Interviewer: The target is a bacterial ThuA-like domain-containing protein.

Its sequence is: MHLLRLLLGGLLAWSACSLAGKDPAEKPAAFQVLVFSRTEGYRHASIPDGIAALRALGAEHGFSVIATEDPDYFHPDSLARFAVVVFLNTTGDVLDSLQQVAFQAYIQQGGGFVGIHAASDTEYDWPWYGKLVGAYFKNHPRIQEAVVRVVDPGHPSTQALPASWRRTDEWYNFRENPRLSGVQVLAVVDESTYEGGQMGEDHPISWYHTYAGGRAWYTAMGHTKESYAEPLFRQHLLGGILWAAGRAR

The starting minibinder is: RSRREEEDREENDRYGQRVLDRLAREKNGRITLDDLQDALTSNGFDVYDPDTYDFLADYAERHGVAFIDRR

All structures and binding effects here come from computation rather than measurement.

What happens with Arg4Gln/Asp8Glu/Asn12Gln/Gly44Ser?

Designer: In the binder's first helix, Arg4 touches target Pro48 and lies near target Arg43, with which Asp8 forms a salt bridge. Binder Asn12 rests against target Tyr42 and Arg43, hydrogen bonding to the latter's backbone. Loop residue Gly44 grazes target Tyr42, Phe137, His140 and Glu170.

This design is a far poorer predicted binder, with no reliable placement on the target. Longer side chains at 8 and 12 may spoil the fit around target Arg43, but no single substitution can be blamed.

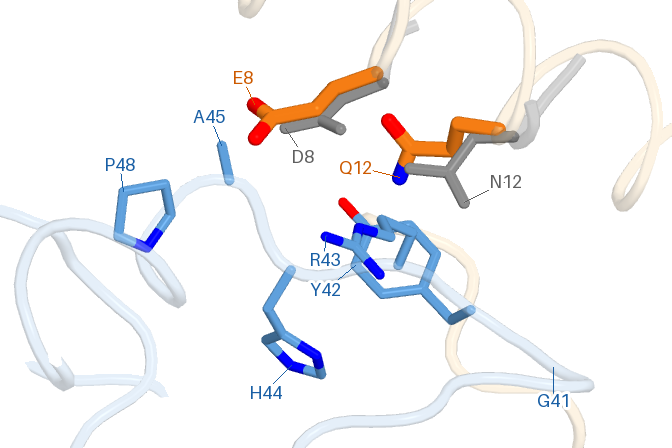
Asn12Gln/Asp8Glu is overlaid on the earlier pose, with old side chains gray, new ones orange, and target Gly41, Tyr42, Arg43, His44, Ala45 and Pro48 blue. Throughout, dashed lines are the polar contacts of just the one model drawn; only those that persist from model to model count as bonds in the text.

Interviewer: What about Val47Leu/Tyr53Glu, again from the starting sequence?

Designer: Binder Val47 sits in a loop and Tyr53 in the third helix, neither in steady contact with the target. The pair gives a far better predicted binder and becomes the baseline. The new residues make no steady contact either, so the contacts do not explain the gain.

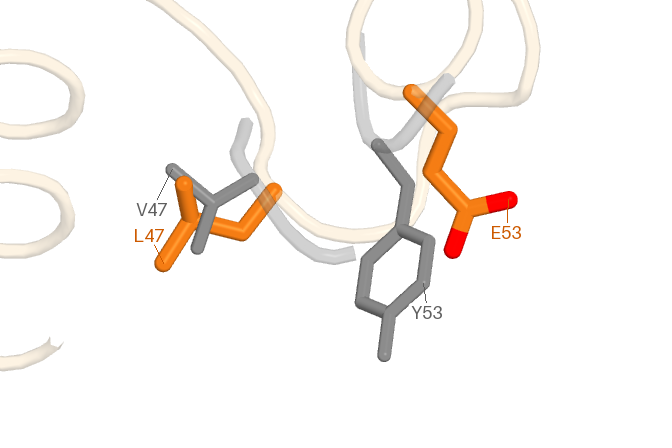
Val47Leu/Tyr53Glu is shown, with no target residue near enough to draw.

Interviewer: How does Asp8Leu fare?

Designer: Binder Asp8 lies against target Arg43 and pairs with its charge. The design is about as good a predicted binder as the baseline, which stays. Leucine touches target Arg43 and Ala45, so nonpolar contact may make up for the lost salt bridge.

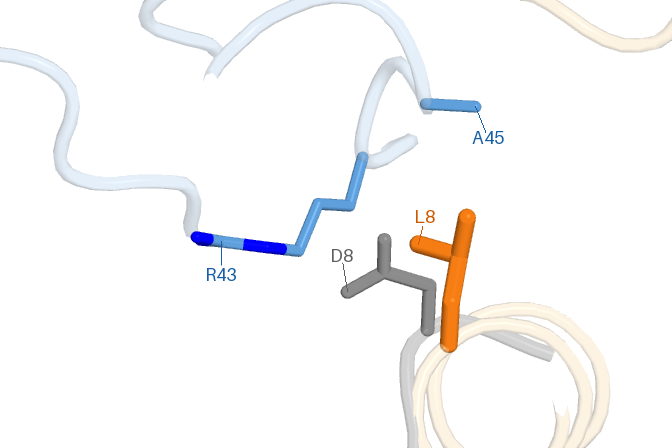
Asp8Leu is shown beside target Arg43 and Ala45.

Interviewer: And Asn12Asp?

Designer: This replaces the amide that nestles against target Tyr42 and bonds to the backbone of target Arg43. The result is a much poorer predicted binder, with no dependable pose. Aspartate is nearly the same size but is charged and cannot donate a hydrogen bond, which suggests that the amide's donor group matters.

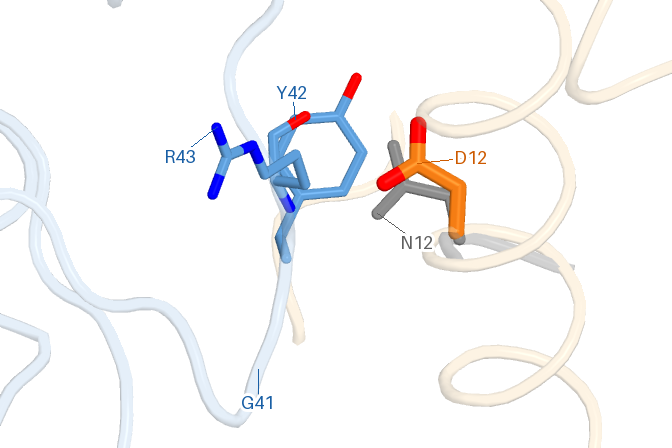
Asn12Asp is overlaid on the earlier pose beside target Gly41, Tyr42 and Arg43.

Interviewer: What does Asn43Met do?

Designer: Binder Asn43, in the second helix, only brushes target Tyr42 and Phe137. Methionine makes a far poorer predicted binder whose position on the target is uncertain. Such light contacts do not explain so large a loss, though a longer, nonpolar side chain might disturb the binder's local shape.

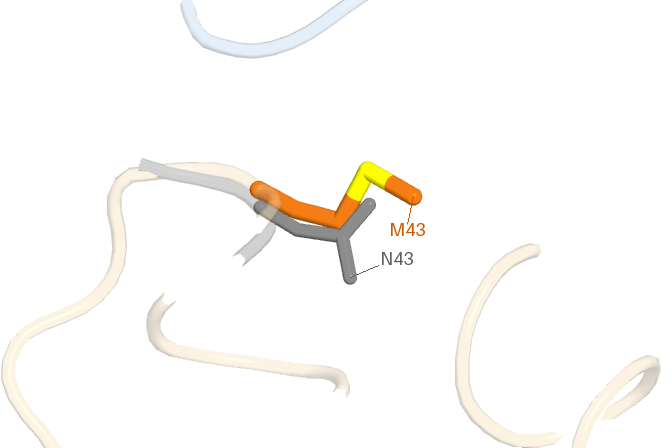
Asn43Met is shown, with no target residue within drawing distance.

Interviewer: How about Arg4Glu/Glu5Lys/Asn12Asp/Asn43Gln?

Designer: Binder Arg4 touches target Pro48, and Glu5 forms a salt bridge with target Lys225. Asn12 holds target Tyr42 and Arg43, while binder Asn43 makes only glancing contact. This too is a far poorer predicted binder, without a trustworthy pose. Asn12Asp causes a large loss alone, so we learn little about the other three.

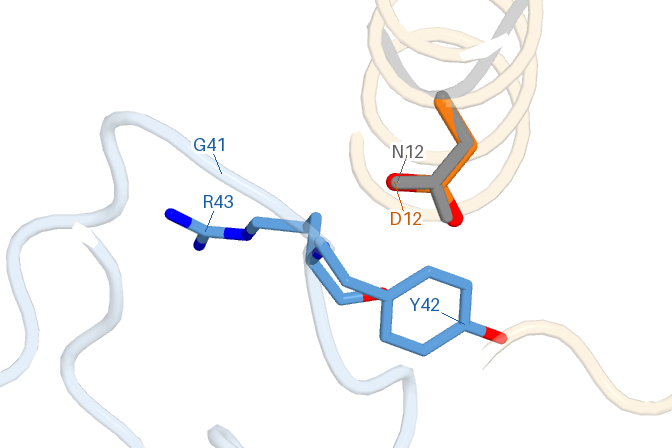
Asn12Asp from this design is laid onto the earlier pose near target Gly41, Tyr42 and Arg43.

Interviewer: What comes of Glu11His?

Designer: Binder Glu11, in the first helix, hydrogen bonds to target Thr39 and leans on target Arg43. Histidine yields a better predicted binder and joins the baseline. It touches both of those residues and hydrogen bonds to target Arg43 and the backbone of target Gly41. Its compact ring, able to donate and accept hydrogen bonds, probably fits this loop more closely.

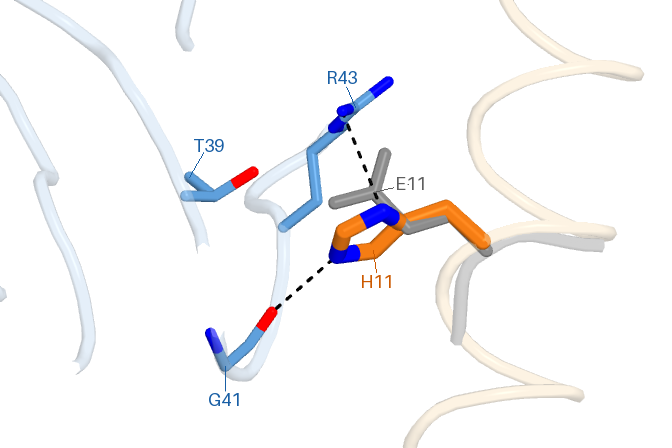
Glu11His is shown with target Thr39, Gly41 and Arg43.

Interviewer: And Asn12Ser/Arg18Glu/Phe45Val/Asp49Thr?

Designer: Binder Asn12 and Arg18, both in the first helix, bond to the target backbone at Arg43 and Glu40 respectively. In the binder's loop, Phe45 rests on target Tyr42 and bonds through its backbone to target His140, while Asp49 skims target Tyr42.

The design is a much poorer predicted binder and cannot be placed with confidence. Serine may be too short to replace Asn12, although the other substitutions could contribute.

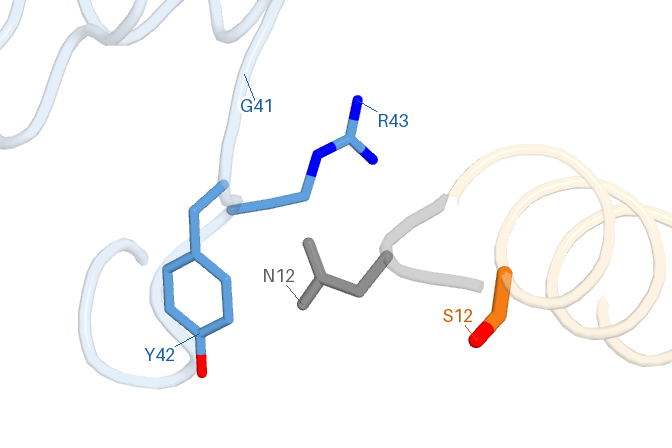
Asn12Ser is superimposed on the earlier pose with target Gly41, Tyr42 and Arg43.

Interviewer: What about Ser42His/Tyr48Ile?

Designer: Binder Ser42, in the second helix, lightly touches target Phe137, Lys138 and Asn139, and loop residue Tyr48 lies against target Arg142. This is a poorer predicted binder, so the baseline stands. His42 settles against target Asn139, but Ile48 has no lasting contact. Losing the aromatic ring against arginine may outweigh what histidine adds.

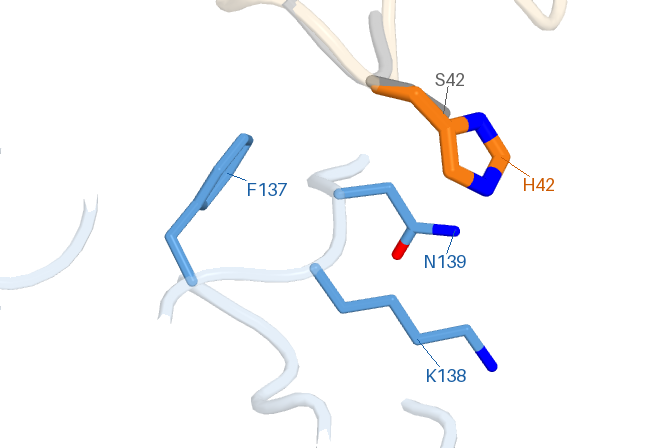
Ser42His is shown near target Phe137, Lys138 and Asn139.

Interviewer: How does Tyr48Asp/Glu61Asp/Ala66Pro/Asp69Arg compare?

Designer: Of these binder residues, only Tyr48 has a steady partner, target Arg142. Glu61 is in the third helix, and Ala66 and Asp69 are in the loop beyond it. Together the substitutions make a better predicted binder, and all four enter the baseline.

Asp48 forms a salt bridge with target Arg142 and a hydrogen bond to the backbone of target Ile143. That is the likeliest source of the gain, though it is not isolated. Elsewhere, binder Asp46 gains a hydrogen bond to target His223, and His11 shifts its packing from target Arg43 to Glu40. Binder Glu5 and Arg18 lose their bonds to target Lys225 and Glu40.

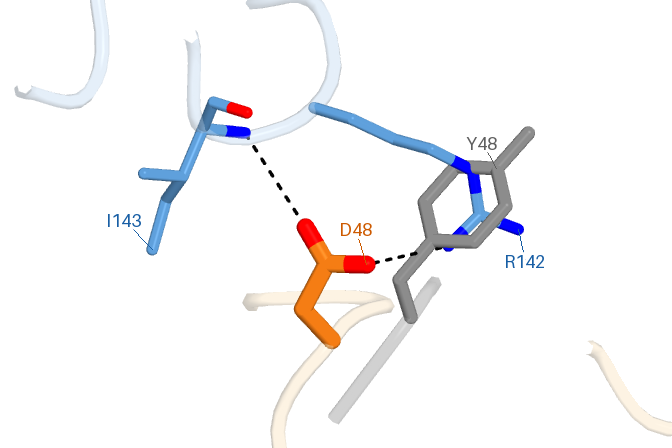
Tyr48Asp is shown with target Arg142 and Ile143.

Interviewer: What does Phe45Val do alone?

Designer: Binder Phe45 meets target Tyr42 and makes a backbone hydrogen bond to target His140. With valine, the design is neither a better nor a poorer predicted binder, and the baseline keeps phenylalanine. Both contacts survive, while binder Asp46 now touches target Tyr42 and Asp48 packs against target Ile143. The aromatic ring seems dispensable here.

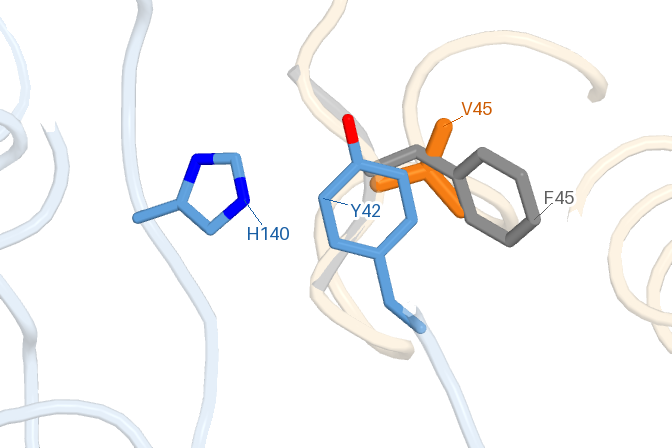
Phe45Val is shown beside target Tyr42 and His140.

Interviewer: And Asn12Leu/Tyr15Asn?

Designer: These binder residues are a helical turn apart, Asn12 against target Tyr42 and Arg43, and Tyr15 against target Gly41 and Tyr42. A far poorer predicted binder results, with no convincing pose. Leucine's side chain cannot hydrogen bond, and asparagine offers much less surface than tyrosine, so either could be responsible.

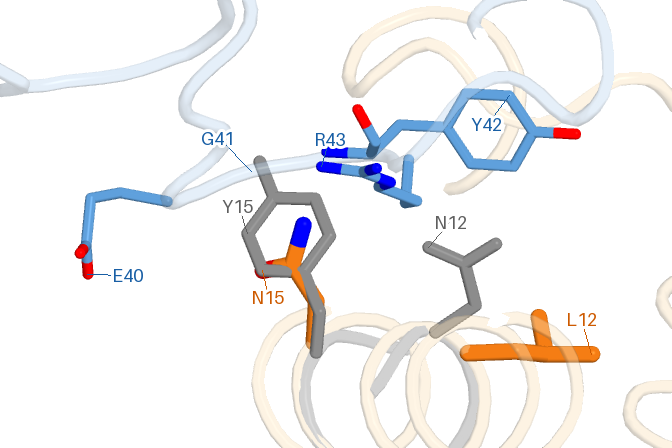
Asn12Leu/Tyr15Asn is overlaid on the earlier pose with target Glu40, Gly41, Tyr42 and Arg43.

Interviewer: What happens with Tyr15Trp/Arg18Ala/Thr41Ala/Asp48Asn?

Designer: Binder Tyr15 covers target Gly41 and Tyr42, and Arg18 grazes target Glu40. Thr41, in the second helix, touches target His140, and Asp48 bonds to target Arg142 and Ile143. The combination is a much poorer predicted binder.

Trp15 keeps the same partners, Ala18 has none, and Ala41 bonds through its backbone to target His140. Asn48 still touches target Arg142 but loses the salt bridge and the hydrogen bond. Binder Arg4 also loses a salt bridge to target Glu69, while Glu5 regains target Lys225. Removing the charge at 48 is a plausible cause, but it is not separated from the rest.

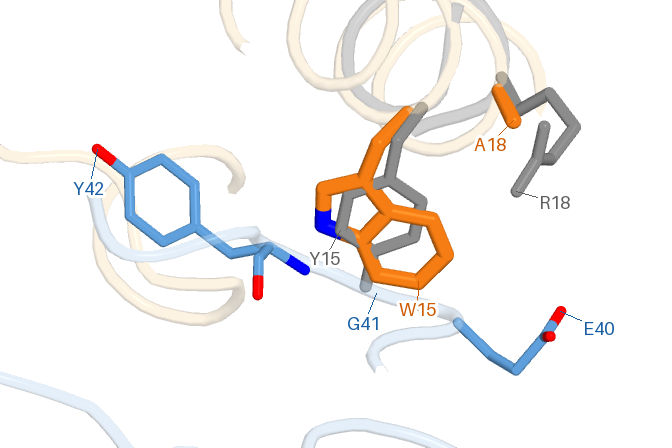
Tyr15Trp/Arg18Ala is shown near target Glu40, Gly41 and Tyr42.

Interviewer: How about Asn12Pro?

Designer: In the baseline, Asn12 still sits against target Tyr42 and bonds to the backbone of target Arg43. Proline gives a far poorer predicted binder that finds no reliable position. Like the other replacements here, it probably cannot reproduce that bond, and it may also bend the helix.

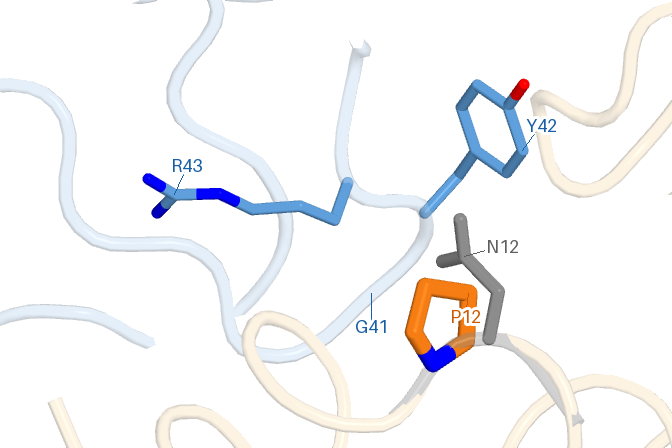
Asn12Pro is laid onto the earlier pose beside target Gly41, Tyr42 and Arg43.

Interviewer: What about Glu5Asp/His11Arg/Pro50Asp/Glu53Tyr?

Designer: Binder His11 touches target Glu40 and bonds to the backbone of target Gly41. Glu5 and the third helix's Pro50 and Glu53 have no steady target partners. This design is a far poorer predicted binder.

Arg11 hydrogen bonds to target Thr39 but brings positive charge close to target Arg43. Asp5 just reaches target Lys225, and positions 50 and 53 stay out of contact. Binder Arg4 and Asp46 lose their bonds to target Glu69 and His223. Repulsion may contribute, as may restoring Tyr53, which undoes one of an earlier favorable pair of substitutions.

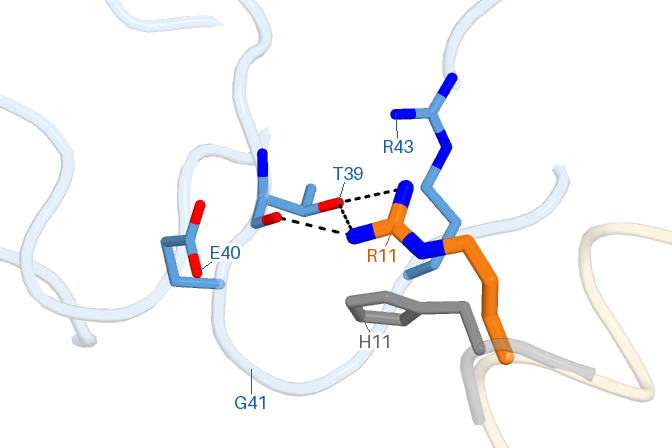
His11Arg is shown with target Thr39, Glu40, Gly41 and Arg43.

Interviewer: And Arg70His?

Designer: Arg70, in the binder's tail, lies against target Arg142 despite their like charges. Histidine leaves an equally good predicted binder, more or less, and is not carried forward. It makes no steady contact, so reduced repulsion and lost packing may cancel.

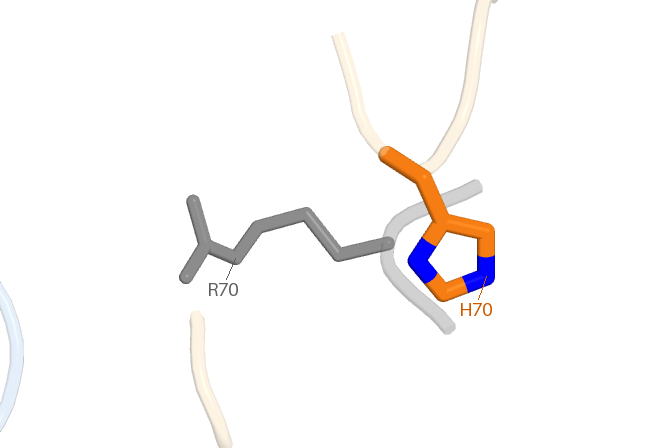
Arg70His is shown with the old binder laid onto the new pose and no target residue close enough to draw.

Interviewer: Which design is best overall?

Designer: The one carrying Glu11His/Val47Leu/Tyr48Asp/Tyr53Glu/Glu61Asp/Ala66Pro/Asp69Arg. It is a far better predicted binder than the start, with a confidently modelled interface.

Its sequence is: RSRREEEDREHNDRYGQRVLDRLAREKNGRITLDDLQDALTSNGFDLDDPDTEDFLADYADRHGVPFIRRR

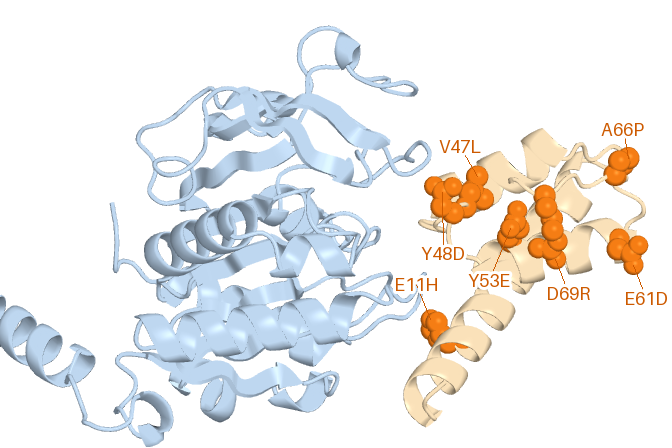
The final complex shows the target in pale blue and the binder in pale orange, with side chains that differ from the start as orange spheres.

Interviewer: What does this target want from a binder?

Designer: The predictions favor a hold on two target loops. Against target Thr39 to Arg43, they favor asparagine at binder position 12 and histidine at 11, both bonding to the target backbone. Tyrosine at 15 supplies packing, though it is never changed alone, and position 8 accepts aspartate or leucine.

Against target His140 to Ile143, they appear to favor aspartate at binder position 48, facing target Arg142. Position 45 can be phenylalanine or valine. Binder Leu47 and Glu53 are favored as a pair for unclear reasons, although Leu47 does contact target Arg142 in the final complex.

They argue against replacing binder Asn12 or putting methionine at 43. Less certainly, because other substitutions come along, they also disfavor arginine at 11 and losing the negative charge at 48.